The target was a thioredoxin from Mycobacteriaceae, one of the small proteins that reduce disulfide bonds in other proteins. The site combined a strand at the edge of its sheet, a neighboring loop and the helical region near its C-terminus, offering a mix of nonpolar side chains, charges and exposed backbone. The binder was a nanobody, numbered here sequentially along its chain and not by an antibody scheme. Every structure was predicted, and every outcome came from scoring those modelled interfaces, not from measurement.

Target sequence: MTTQDITAERFNETIINNEIVLVDFWASWCGPCRAFAPTFAASSEKHPDVVHAKVDTEAEQQLAAAADIRSIPTLMAFKKGKLVFNQAGALPPAALEELVQKVKEFDIDAAMAEQENGQPE

Starting nanobody: QVQLVESGGGLVQPGGRLRLSCAASGFTRRIVLMQWYRQSPGTERELVAAIWTLNGETDYGDSVKGRFTISRDNAKTTVYLEMNSLKPEDTATYYCSAISNLKRYWGRGTQVTVSS

Modelled complex:
């Protein structure tokens, strides 16, 4: 129900073990990151079925490099262990809420499945 | 303006090889998934191969597994399909697809014909 600070060592298990994970890549020196933090925290309380993870890019420099983080804040969304959203920049509260709803609605299985292409609506 | 452009299709003998390319341009949000689909007339589109851009994980349709390989250029948003041991049933229009910002985009396709 609240945000989780995660390390590189726990990153993959967090992504794999939860249906939907949002990841906020941030750093303490980053003003826009600090301004976004309350919005991300409020979302975590509204959506207990969605993991809201935070990665400190100063502490986790190798993870940030592997994730190709080029600016912060960066917000990623994972569904069923797969990256489905990746954008630099903070989101206003309404846009973050819209993102959460779109991730919940996104049919990752249809995007990947041969059988889904054979199943007309 | 988002664009996916396929190239490398053509006519090839059974047992032959082709390499398809798909160049992506105009995307303002990062692409998270790139795929190849194919379609013969009168059939539904079929997933051929997929590559996830973050970790390079790949998936293949059962009919092409072991014969086709998907890859991408590290520095560019270009994806490739290496097609080996081609069979007449591989004849189709091949489409590049990309997922970005929770939306699917399609290329125009390139024709592959496997015939003696």
């Amino acid at each position: 129900m609240t945000t989780q600070d995660i390390t590189a060592e726990r990153f993959n298990e967090t992504i794999i073990n939860n249906e939907i994970v949002l990841v906020d890549f941030w750093a303490s020196w980053c003003g826009p990151c600090r301004a976004f933090a309350p919005t991300f925290a409020a979302s975590s309380e509204k959506h207990p079925d969605v993991v809201h993870a935070k990665v400190d890019t100063e502490a986790e420099q190798q993870l940030a490099a592997a994730a190709d983080i080029r600016s912060i804040p960066t917000l990623m969304a994972f569904k069923k262990g797969k990256l489905v959203f990746n954008q630099a920049g903070a989101l206003p509260p309404a846009a973050l809420e819209e993102l959460v709803q779109k991730v919940k609605e996104f049919d990752i299985d249809a995007a990947m499945a041969e059988q889904e292409n054979g199943q007309p609506e | 303006q988002v664009q996916l452009v396929e190239s490398g299709g053509g006519l090839v003998q059974p047992g032959g090889r082709l390499r398809l390319s798909c160049a992506a341009s105009g995307f303002t949000r990062r692409i998270v998934l790139m795929q190849w689909y194919r379609q013969s007339p009168g059939t539904e589109r079929e997933l051929v191969a997929a590559i996830w851009t973050l970790n390079g994980e790949t998936d293949y349709g059962d009919s092409v597994k072991g014969r086709f390989t998907i890859s991408r250029d590290n520095a560019k948003t270009t994806v490739y399909l290496e097609m080996n041991s081609l069979k007449p049933e591989d004849t189709a229009t091949y489409y590049c697809s990309a997922i970005s910002n929770l939306k699917r985009y399609w290329g125009r396709g390139t024709q592959v014909t496997v015939s003696s």

Each mutant was built on the best design so far and compared with it. The first carried Trp52→Phe/Ile99→Met. Trp52, in CDR2, had rested against the target's Lys82, Ile108 and Met112, and Ile99, in CDR3, against target Phe106. The predicted effect was strongly negative. The mutant could not be placed reliably on the target, so there were no new contacts to read. Either the smaller ring or the more flexible methionine might have loosened the fit.

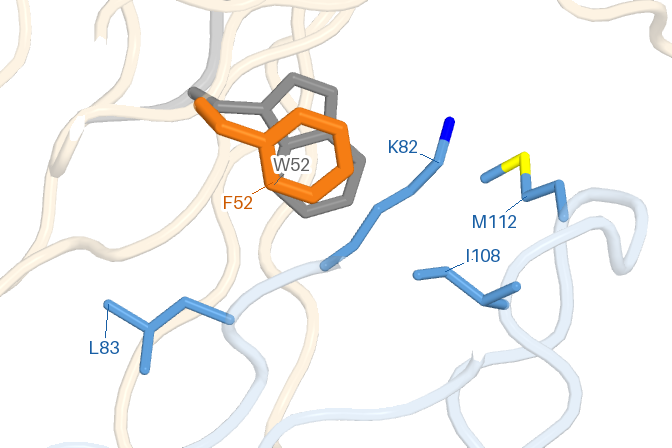
Trp52→Phe, with the old side chain in gray, the new one in orange, and target Lys82, Leu83, Ile108 and Met112 in blue. The close-ups each come from a single predicted structure, whose polar contacts are dashed; the discussion ignores those that don't recur across predictions.

Asn101→Trp/Leu102→Asp altered adjacent CDR3 residues. Asn101 had only grazed target Phe85, while Leu102 sat among the target's Val84, Lys102, Val103 and Phe106. By the score, this mutant was far inferior, and no dependable binding arrangement emerged. Burying a carboxylate among nonpolar groups costs it its hydration, which made Asp102 a likely culprit, although the bulky tryptophan could also have interfered.

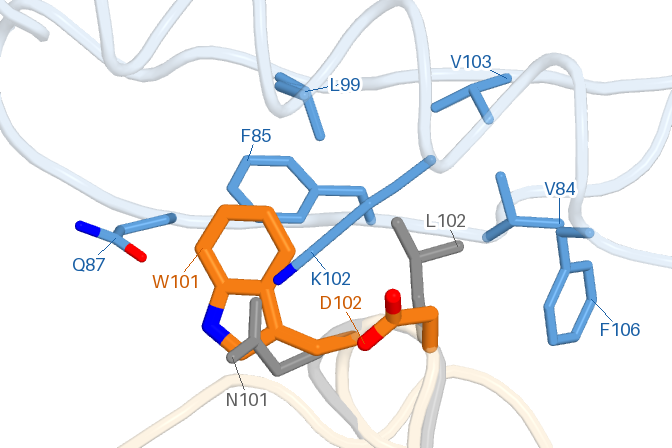
Asn101→Trp/Leu102→Asp laid onto the earlier design's pose, near target Val84, Phe85, Val103 and Phe106.

Trp52→Phe/Leu54→Phe/Asn101→Asp revisited the tryptophan beside target Lys82, Ile108 and Met112 and the asparagine near target Phe85. It also changed CDR2's Leu54, which touched target Ala67, Phe78 and Leu83. The predicted effect was positive, and all three substitutions were carried forward. Phe54 kept the leucine's partners and also reached target Phe11 and Met76. Phe52 retained Lys82 and Met112 but gave up Ile108, and Asp101 remained peripheral. Fuller occupation of the hydrophobic pocket around position 54 was a plausible explanation, though no substitution was isolated. Evidently Phe52 could be accommodated, which shifted suspicion for the first mutant toward Met99.

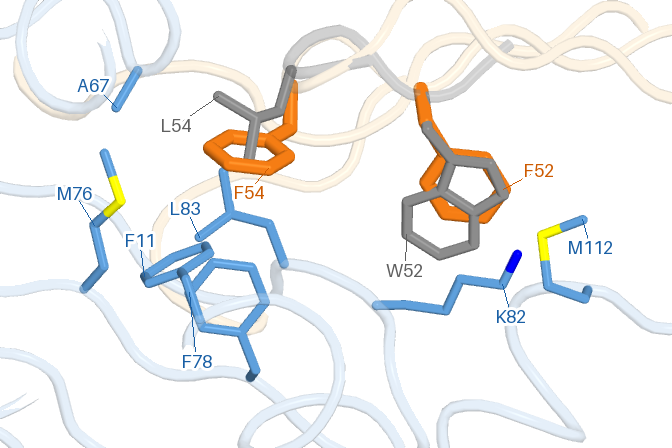
Trp52→Phe and Leu54→Phe with target Phe11, Ala67, Met76, Phe78, Lys82, Leu83 and Met112.

Next came Arg30→Lys/Phe52→Asp. Arg30, in CDR1, had formed a salt bridge and a hydrogen bond with target Asp68, the latter to its backbone, and lay against target Asn86, close to the like charge of target Arg70. Phe52 covered target Lys82 and Met112. The mutant scored as much inferior. The nanobody shifted, Lys30 kept only Asn86, and Asp52 found no lasting partner. Lysine preserves arginine's charge but lacks its broad hydrogen-bonding group, and aspartate cannot replace a ring's nonpolar surface, so both may have contributed.

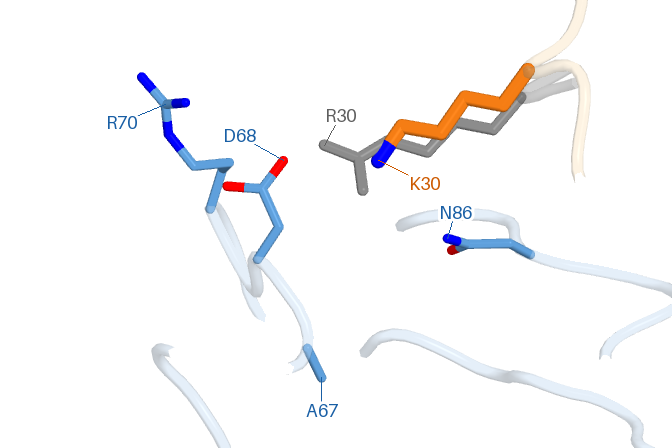
Arg30→Lys beside target Ala67, Asp68, Arg70 and Asn86.

In Ala50→Gly/Phe52→Tyr/Leu102→Tyr, the affected residues were an alanine that brushed target Met112, the ring against target Lys82 and Met112, and the leucine in the hollow by target Val84 and Phe106. A large negative effect was predicted, and the position of the nanobody became uncertain. Added backbone flexibility, an extra hydroxyl and crowding of the hollow were all possible causes.

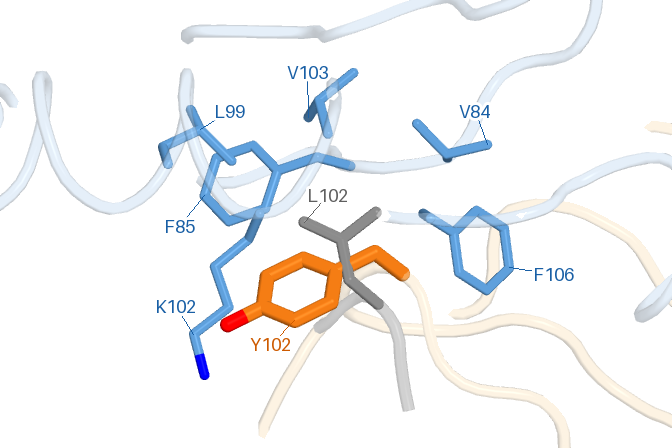
Leu102→Tyr, from the triple mutant, with target Val84, Leu99, Val103 and Phe106.

Val32→Ser/Leu102→Tyr paired the same CDR3 substitution with one in CDR1, where Val32 lay across the target strand at Leu83, Val84 and Phe85. This too was far inferior by the score and gave no trustworthy complex. Serine would offer the strand less nonpolar surface, but the tyrosine shared with the preceding mutant might have been sufficient.

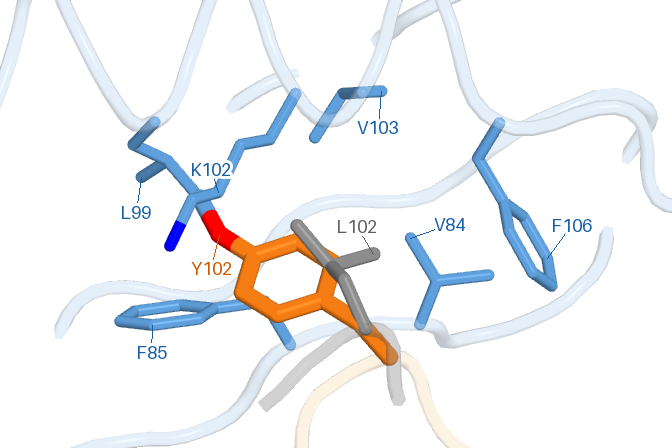
Leu102→Tyr, from the double mutant, with target Val84, Phe85, Lys102 and Phe106.

Asp59→Ile replaced a CDR2 residue that now made only glancing contact with target Met112. The predicted effect was sharply negative. Ile59 did settle against Met112, but the binder's Leu33 lost its own contact with that methionine. The new side chain may have displaced an existing interaction, although that exchange hardly explained so large a drop.

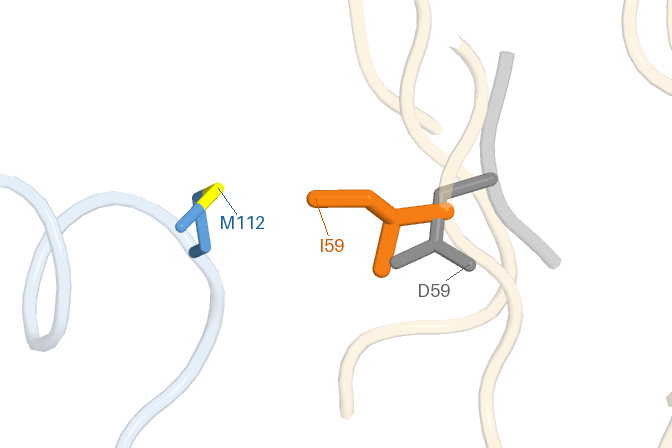
Asp59→Ile next to target Met112.

Leu102→Tyr was then tested alone, changing only the residue surrounded by target Val84, Lys102, Val103 and Phe106. The score ranked it as greatly inferior, again without a credible docked arrangement. Tyrosine was probably too long and rigid for this hollow. Since it could disrupt the model unaided, the earlier mutants containing it said little about Gly50, Tyr52 or Ser32.

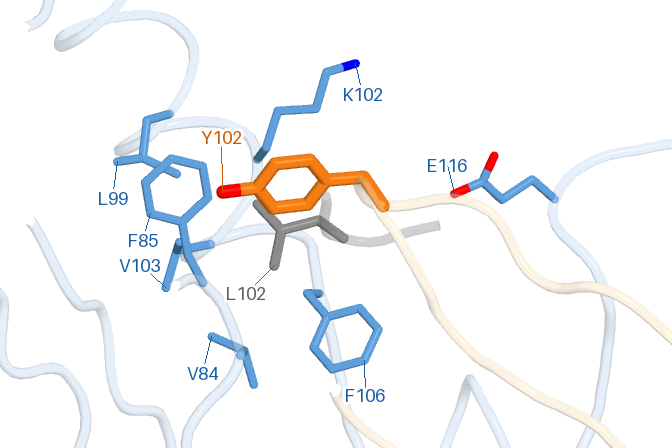
Leu102→Tyr alone, with target Val84, Leu99, Lys102, Val103 and Phe106.

Arg29→Pro/Leu33→Tyr changed CDR1 twice. Arg29 had lain along target Gln87 and hydrogen-bonded to it, and Leu33 had touched target Met112. The mutant was superior by the score and became the best design so far. Pro29 gave up the hydrogen bond but contacted both Gln87 and Phe85 of the target, while the binder's Arg30 gained a backbone-to-backbone hydrogen bond with target Asn86. Tyr33 stayed against Met112 and bonded to its backbone. Meanwhile, the binder's Gln35 and Leu47 lost hydrogen bonds to the backbone of target Ala111 and Glu114, respectively. Proline may have held the loop in a shape suited to pairing with the target strand.

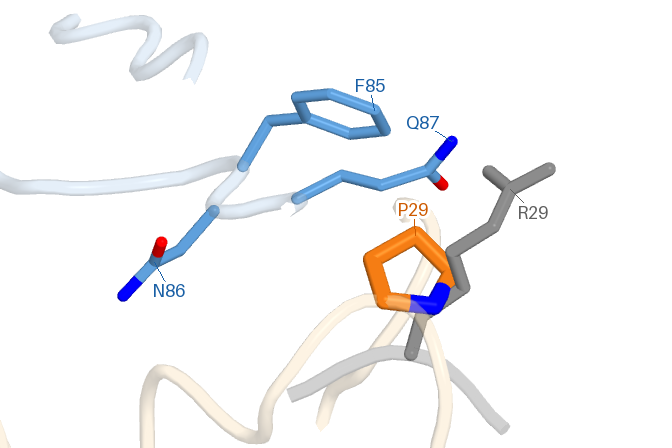
Arg29→Pro beside target Phe85, Asn86 and Gln87.

Tyr33→Leu reversed one of those substitutions, removing the ring that touched target Met112 and the hydroxyl available to its backbone. The predicted effect was positive, so leucine was retained. It kept the Met112 contact, and the hydrogen bonds from Gln35 to target Ala111 and from Leu47 to target Glu114 returned. The smaller side chain apparently let the target's C-terminal segment lie better against the nanobody. This also singled out Pro29 as beneficial, since it was now the only difference from the lower-scoring design that preceded the paired change.

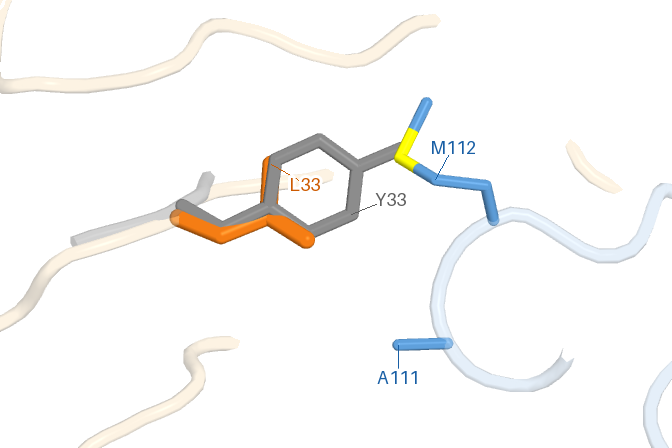
Tyr33→Leu with target Ala111 and Met112.

Leu102→Asn put an amide of similar size in place of the leucine nestled against target Val84, Lys102, Val103 and Phe106. The result was a steeply negative predicted effect, with no well-defined placement. Asparagine is uncharged and shaped much like leucine, which suggested that polarity alone was costly in this hollow.

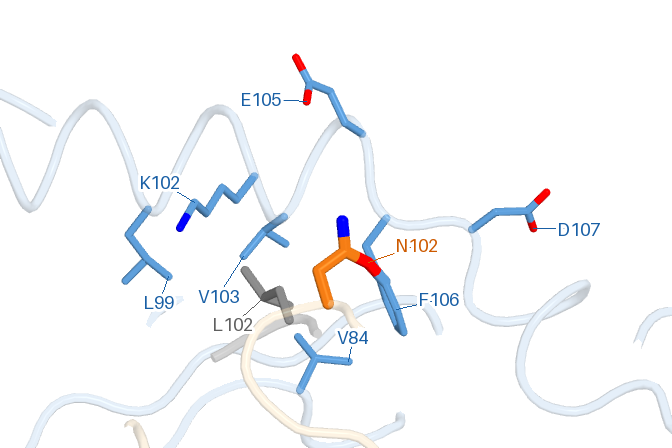
Leu102→Asn among target Val84, Leu99, Val103 and Phe106.

Phe54→Met/Leu102→Ile kept both positions hydrophobic. Phe54 had filled the pocket of target Phe11, Ala67, Met76, Phe78 and Leu83, and Leu102 occupied its usual hollow by target Val103 and Phe106. The pair proved far inferior by the score. Met54 no longer reached Phe11 or Met76, whereas Ile102 kept the leucine's partners and added target Phe85 and Leu99. The binder's Arg30 also lost contact with target Arg70. A less completely filled pocket at 54 was one likely cost, and the extra neighbors at 102 need not have meant a better fit.

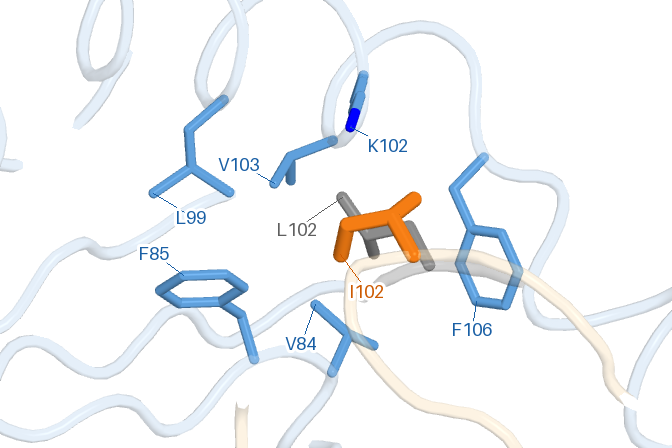
Leu102→Ile with target Val84, Phe85, Leu99, Lys102, Val103 and Phe106.

With Leu102→Pro, the side chain extending toward target Val84, Lys102, Val103 and Phe106 became a short ring closed onto the backbone. Its predicted effect was heavily negative, and the modelled complex was unreliable. Proline probably left the hollow underfilled and may have bent CDR3 unfavorably.

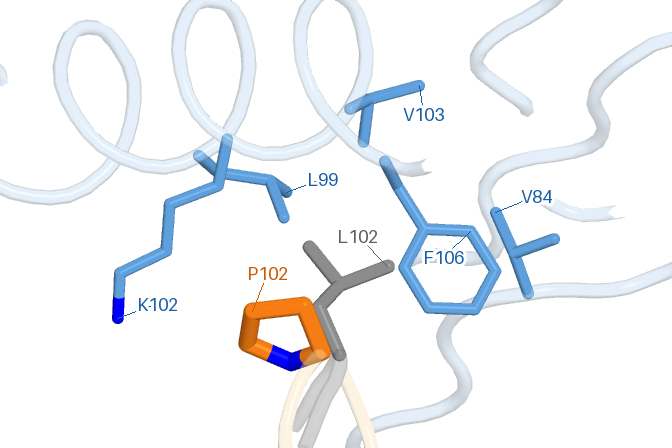
Leu102→Pro laid onto the earlier design's pose, near target Val84, Leu99, Val103 and Phe106.

Leu33→Tyr/Phe52→Leu/Phe54→Tyr changed both residues flanking target Met112, of which Phe52 also touched target Lys82, along with the ring in the pocket by target Phe11 and Met76. The score placed this mutant well below the best design so far. The nanobody moved, Leu52 had no consistent contact, and Tyr54 kept only target Ala67 and Leu83. Tyr33 still touched Met112, but the bond from Gln35 to target Ala111 disappeared again. Both CDR2 substitutions seemed to loosen the packing, on top of a tyrosine already found inferior at 33.

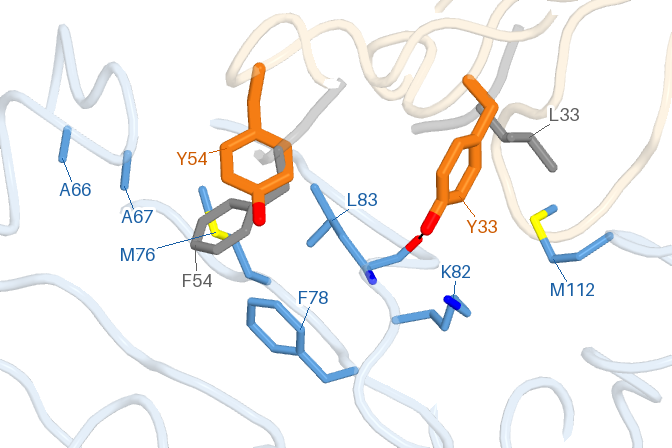
Leu33→Tyr and Phe54→Tyr with target Ala67, Met76, Phe78, Leu83 and Met112.

Arg30→Tyr/Phe54→Tyr replaced the arginine that engaged target Asp68, Arg70 and Asn86, together with the phenylalanine that reached target Phe11 and Met76. Here the predicted effect was markedly negative. Tyr30 preserved the contact and backbone hydrogen bond with Asn86 but lost Asp68 and Arg70. Tyr54 touched target Ala67, Phe78 and Leu83, again missing Phe11 and Met76. The lost salt bridge and a hydroxyl poorly suited to a nonpolar pocket could each have mattered.

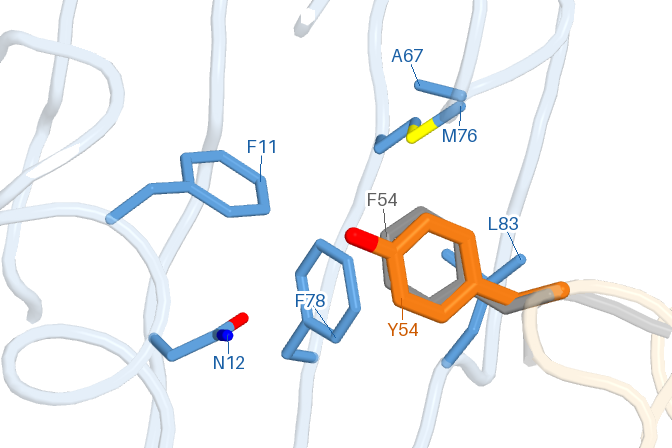
Phe54→Tyr with target Phe11, Ala67, Met76, Phe78 and Leu83.

Val32→Arg exchanged the compact residue lying on target Leu83, Val84 and Phe85 for a long, charged one. It was inferior by a wide margin in the score, and no convincing placement was found. The nanobody approached the strand closely here, likely leaving neither room nor water for an arginine.

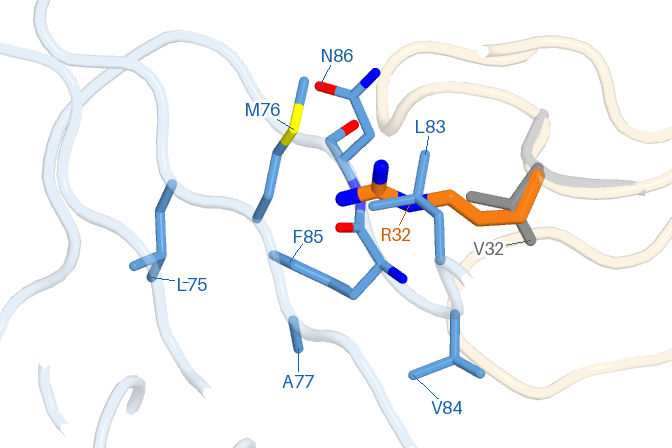
Val32→Arg laid onto the earlier design's pose, near target Met76, Leu83, Val84 and Phe85.

Arg30→Pro/Leu33→Gln altered the CDR1 residues that held target Asp68 and Asn86 on one side and target Met112 on the other. The pair had a strongly negative predicted effect. The nanobody slid, leaving Pro30 only marginally near Asn86, and Gln33 bonded to the backbone of target Leu83 instead of touching Met112. The binder's Pro29 lost target Phe85 and Gln87, and Val32 lost Phe85 as well. Proline has neither a charge nor a backbone NH, so it may have broken the loop's pairing with the target, although the glutamine could share the blame.

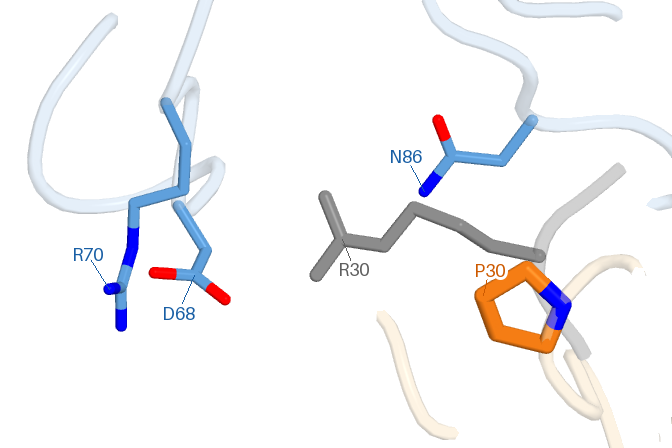
Arg30→Pro beside target Asp68, Arg70 and Asn86.

Leu102→Ile, this time alone, moved the branch point of the side chain that met target Val84, Lys102, Val103 and Phe106. By the score it was inferior, though less severely than the other replacements at this position. Ile102 gained target Phe85 and Leu99 but lost Val103, and the binder's Arg45 lost target Pro120. The hollow seemed to favor leucine's particular shape as well as its hydrophobicity. The larger drop with Phe54→Met/Leu102→Ile now implied that Met54 had added a penalty.

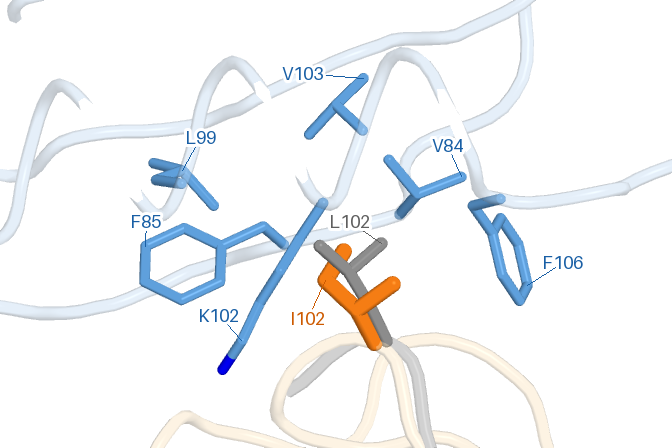
Leu102→Ile alone, with target Val84, Phe85, Leu99, Val103 and Phe106.

Phe54→Pro/Asp59→Glu changed the ring surrounded by target Phe11, Ala67, Met76, Phe78 and Leu83, and lengthened the acid that skimmed target Met112. The predicted effect was large and negative. Pro54 touched only Ala67, while Glu59 formed a salt bridge with target Lys82. An exposed ion pair probably could not make up for an almost empty hydrophobic pocket.

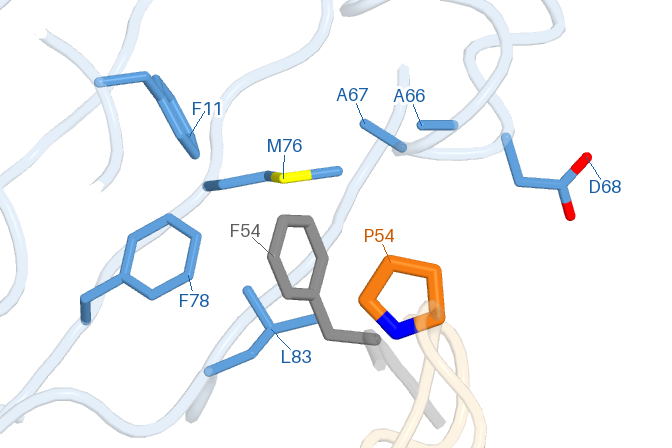
Phe54→Pro with target Phe11, Ala67, Met76, Phe78 and Leu83.

The best design overall was the one obtained with Tyr33→Leu. It differed from the starting nanobody by Arg29→Pro/Trp52→Phe/Leu54→Phe/Asn101→Asp, was far superior to it by the score, and had a confidently predicted interface.

Final nanobody: QVQLVESGGGLVQPGGRLRLSCAASGFTPRIVLMQWYRQSPGTERELVAAIFTFNGETDYGDSVKGRFTISRDNAKTTVYLEMNSLKPEDTATYYCSAISDLKRYWGRGTQVTVSS

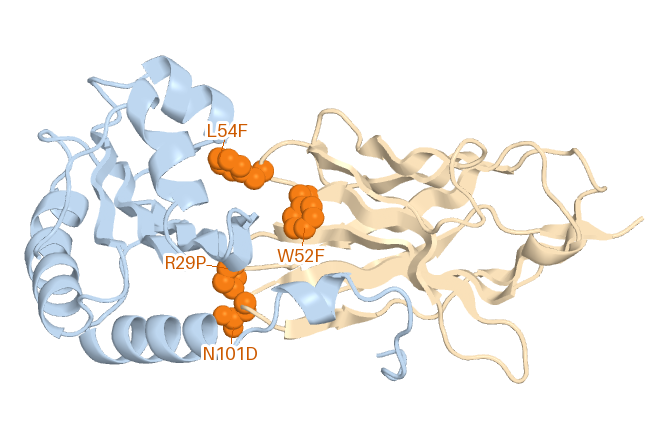
The whole final complex, with the target in pale blue, the nanobody in pale orange and the side chains that differ from the start as orange spheres.

Against this thioredoxin, the predictions favored closely fitted nonpolar side chains at a few binder positions. Position 102 did best with leucine in the hollow by target Val84, Val103 and Phe106, where polar residues, tyrosine and proline fared badly and even isoleucine fell short. Position 54 appeared to want phenylalanine, the only residue tried that reached target Phe11 and Met76, although it was always changed alongside other positions. Along the target strand, the models favored proline at 29, a compact valine at 32, and arginine at 30 to engage target Asp68 while its backbone paired with Asn86. Around target Met112, they favored leucine at 33 and accommodated phenylalanine at 52, with the framework free to hydrogen-bond to the target's C-terminal backbone. The changes to avoid, on these predictions, were those that put charge or hydroxyls into the nonpolar pockets, crowded Val32 or target Met112, or replaced Asp59 with isoleucine. A new hydrogen bond or salt bridge brought no predicted gain when it came at the expense of that fit.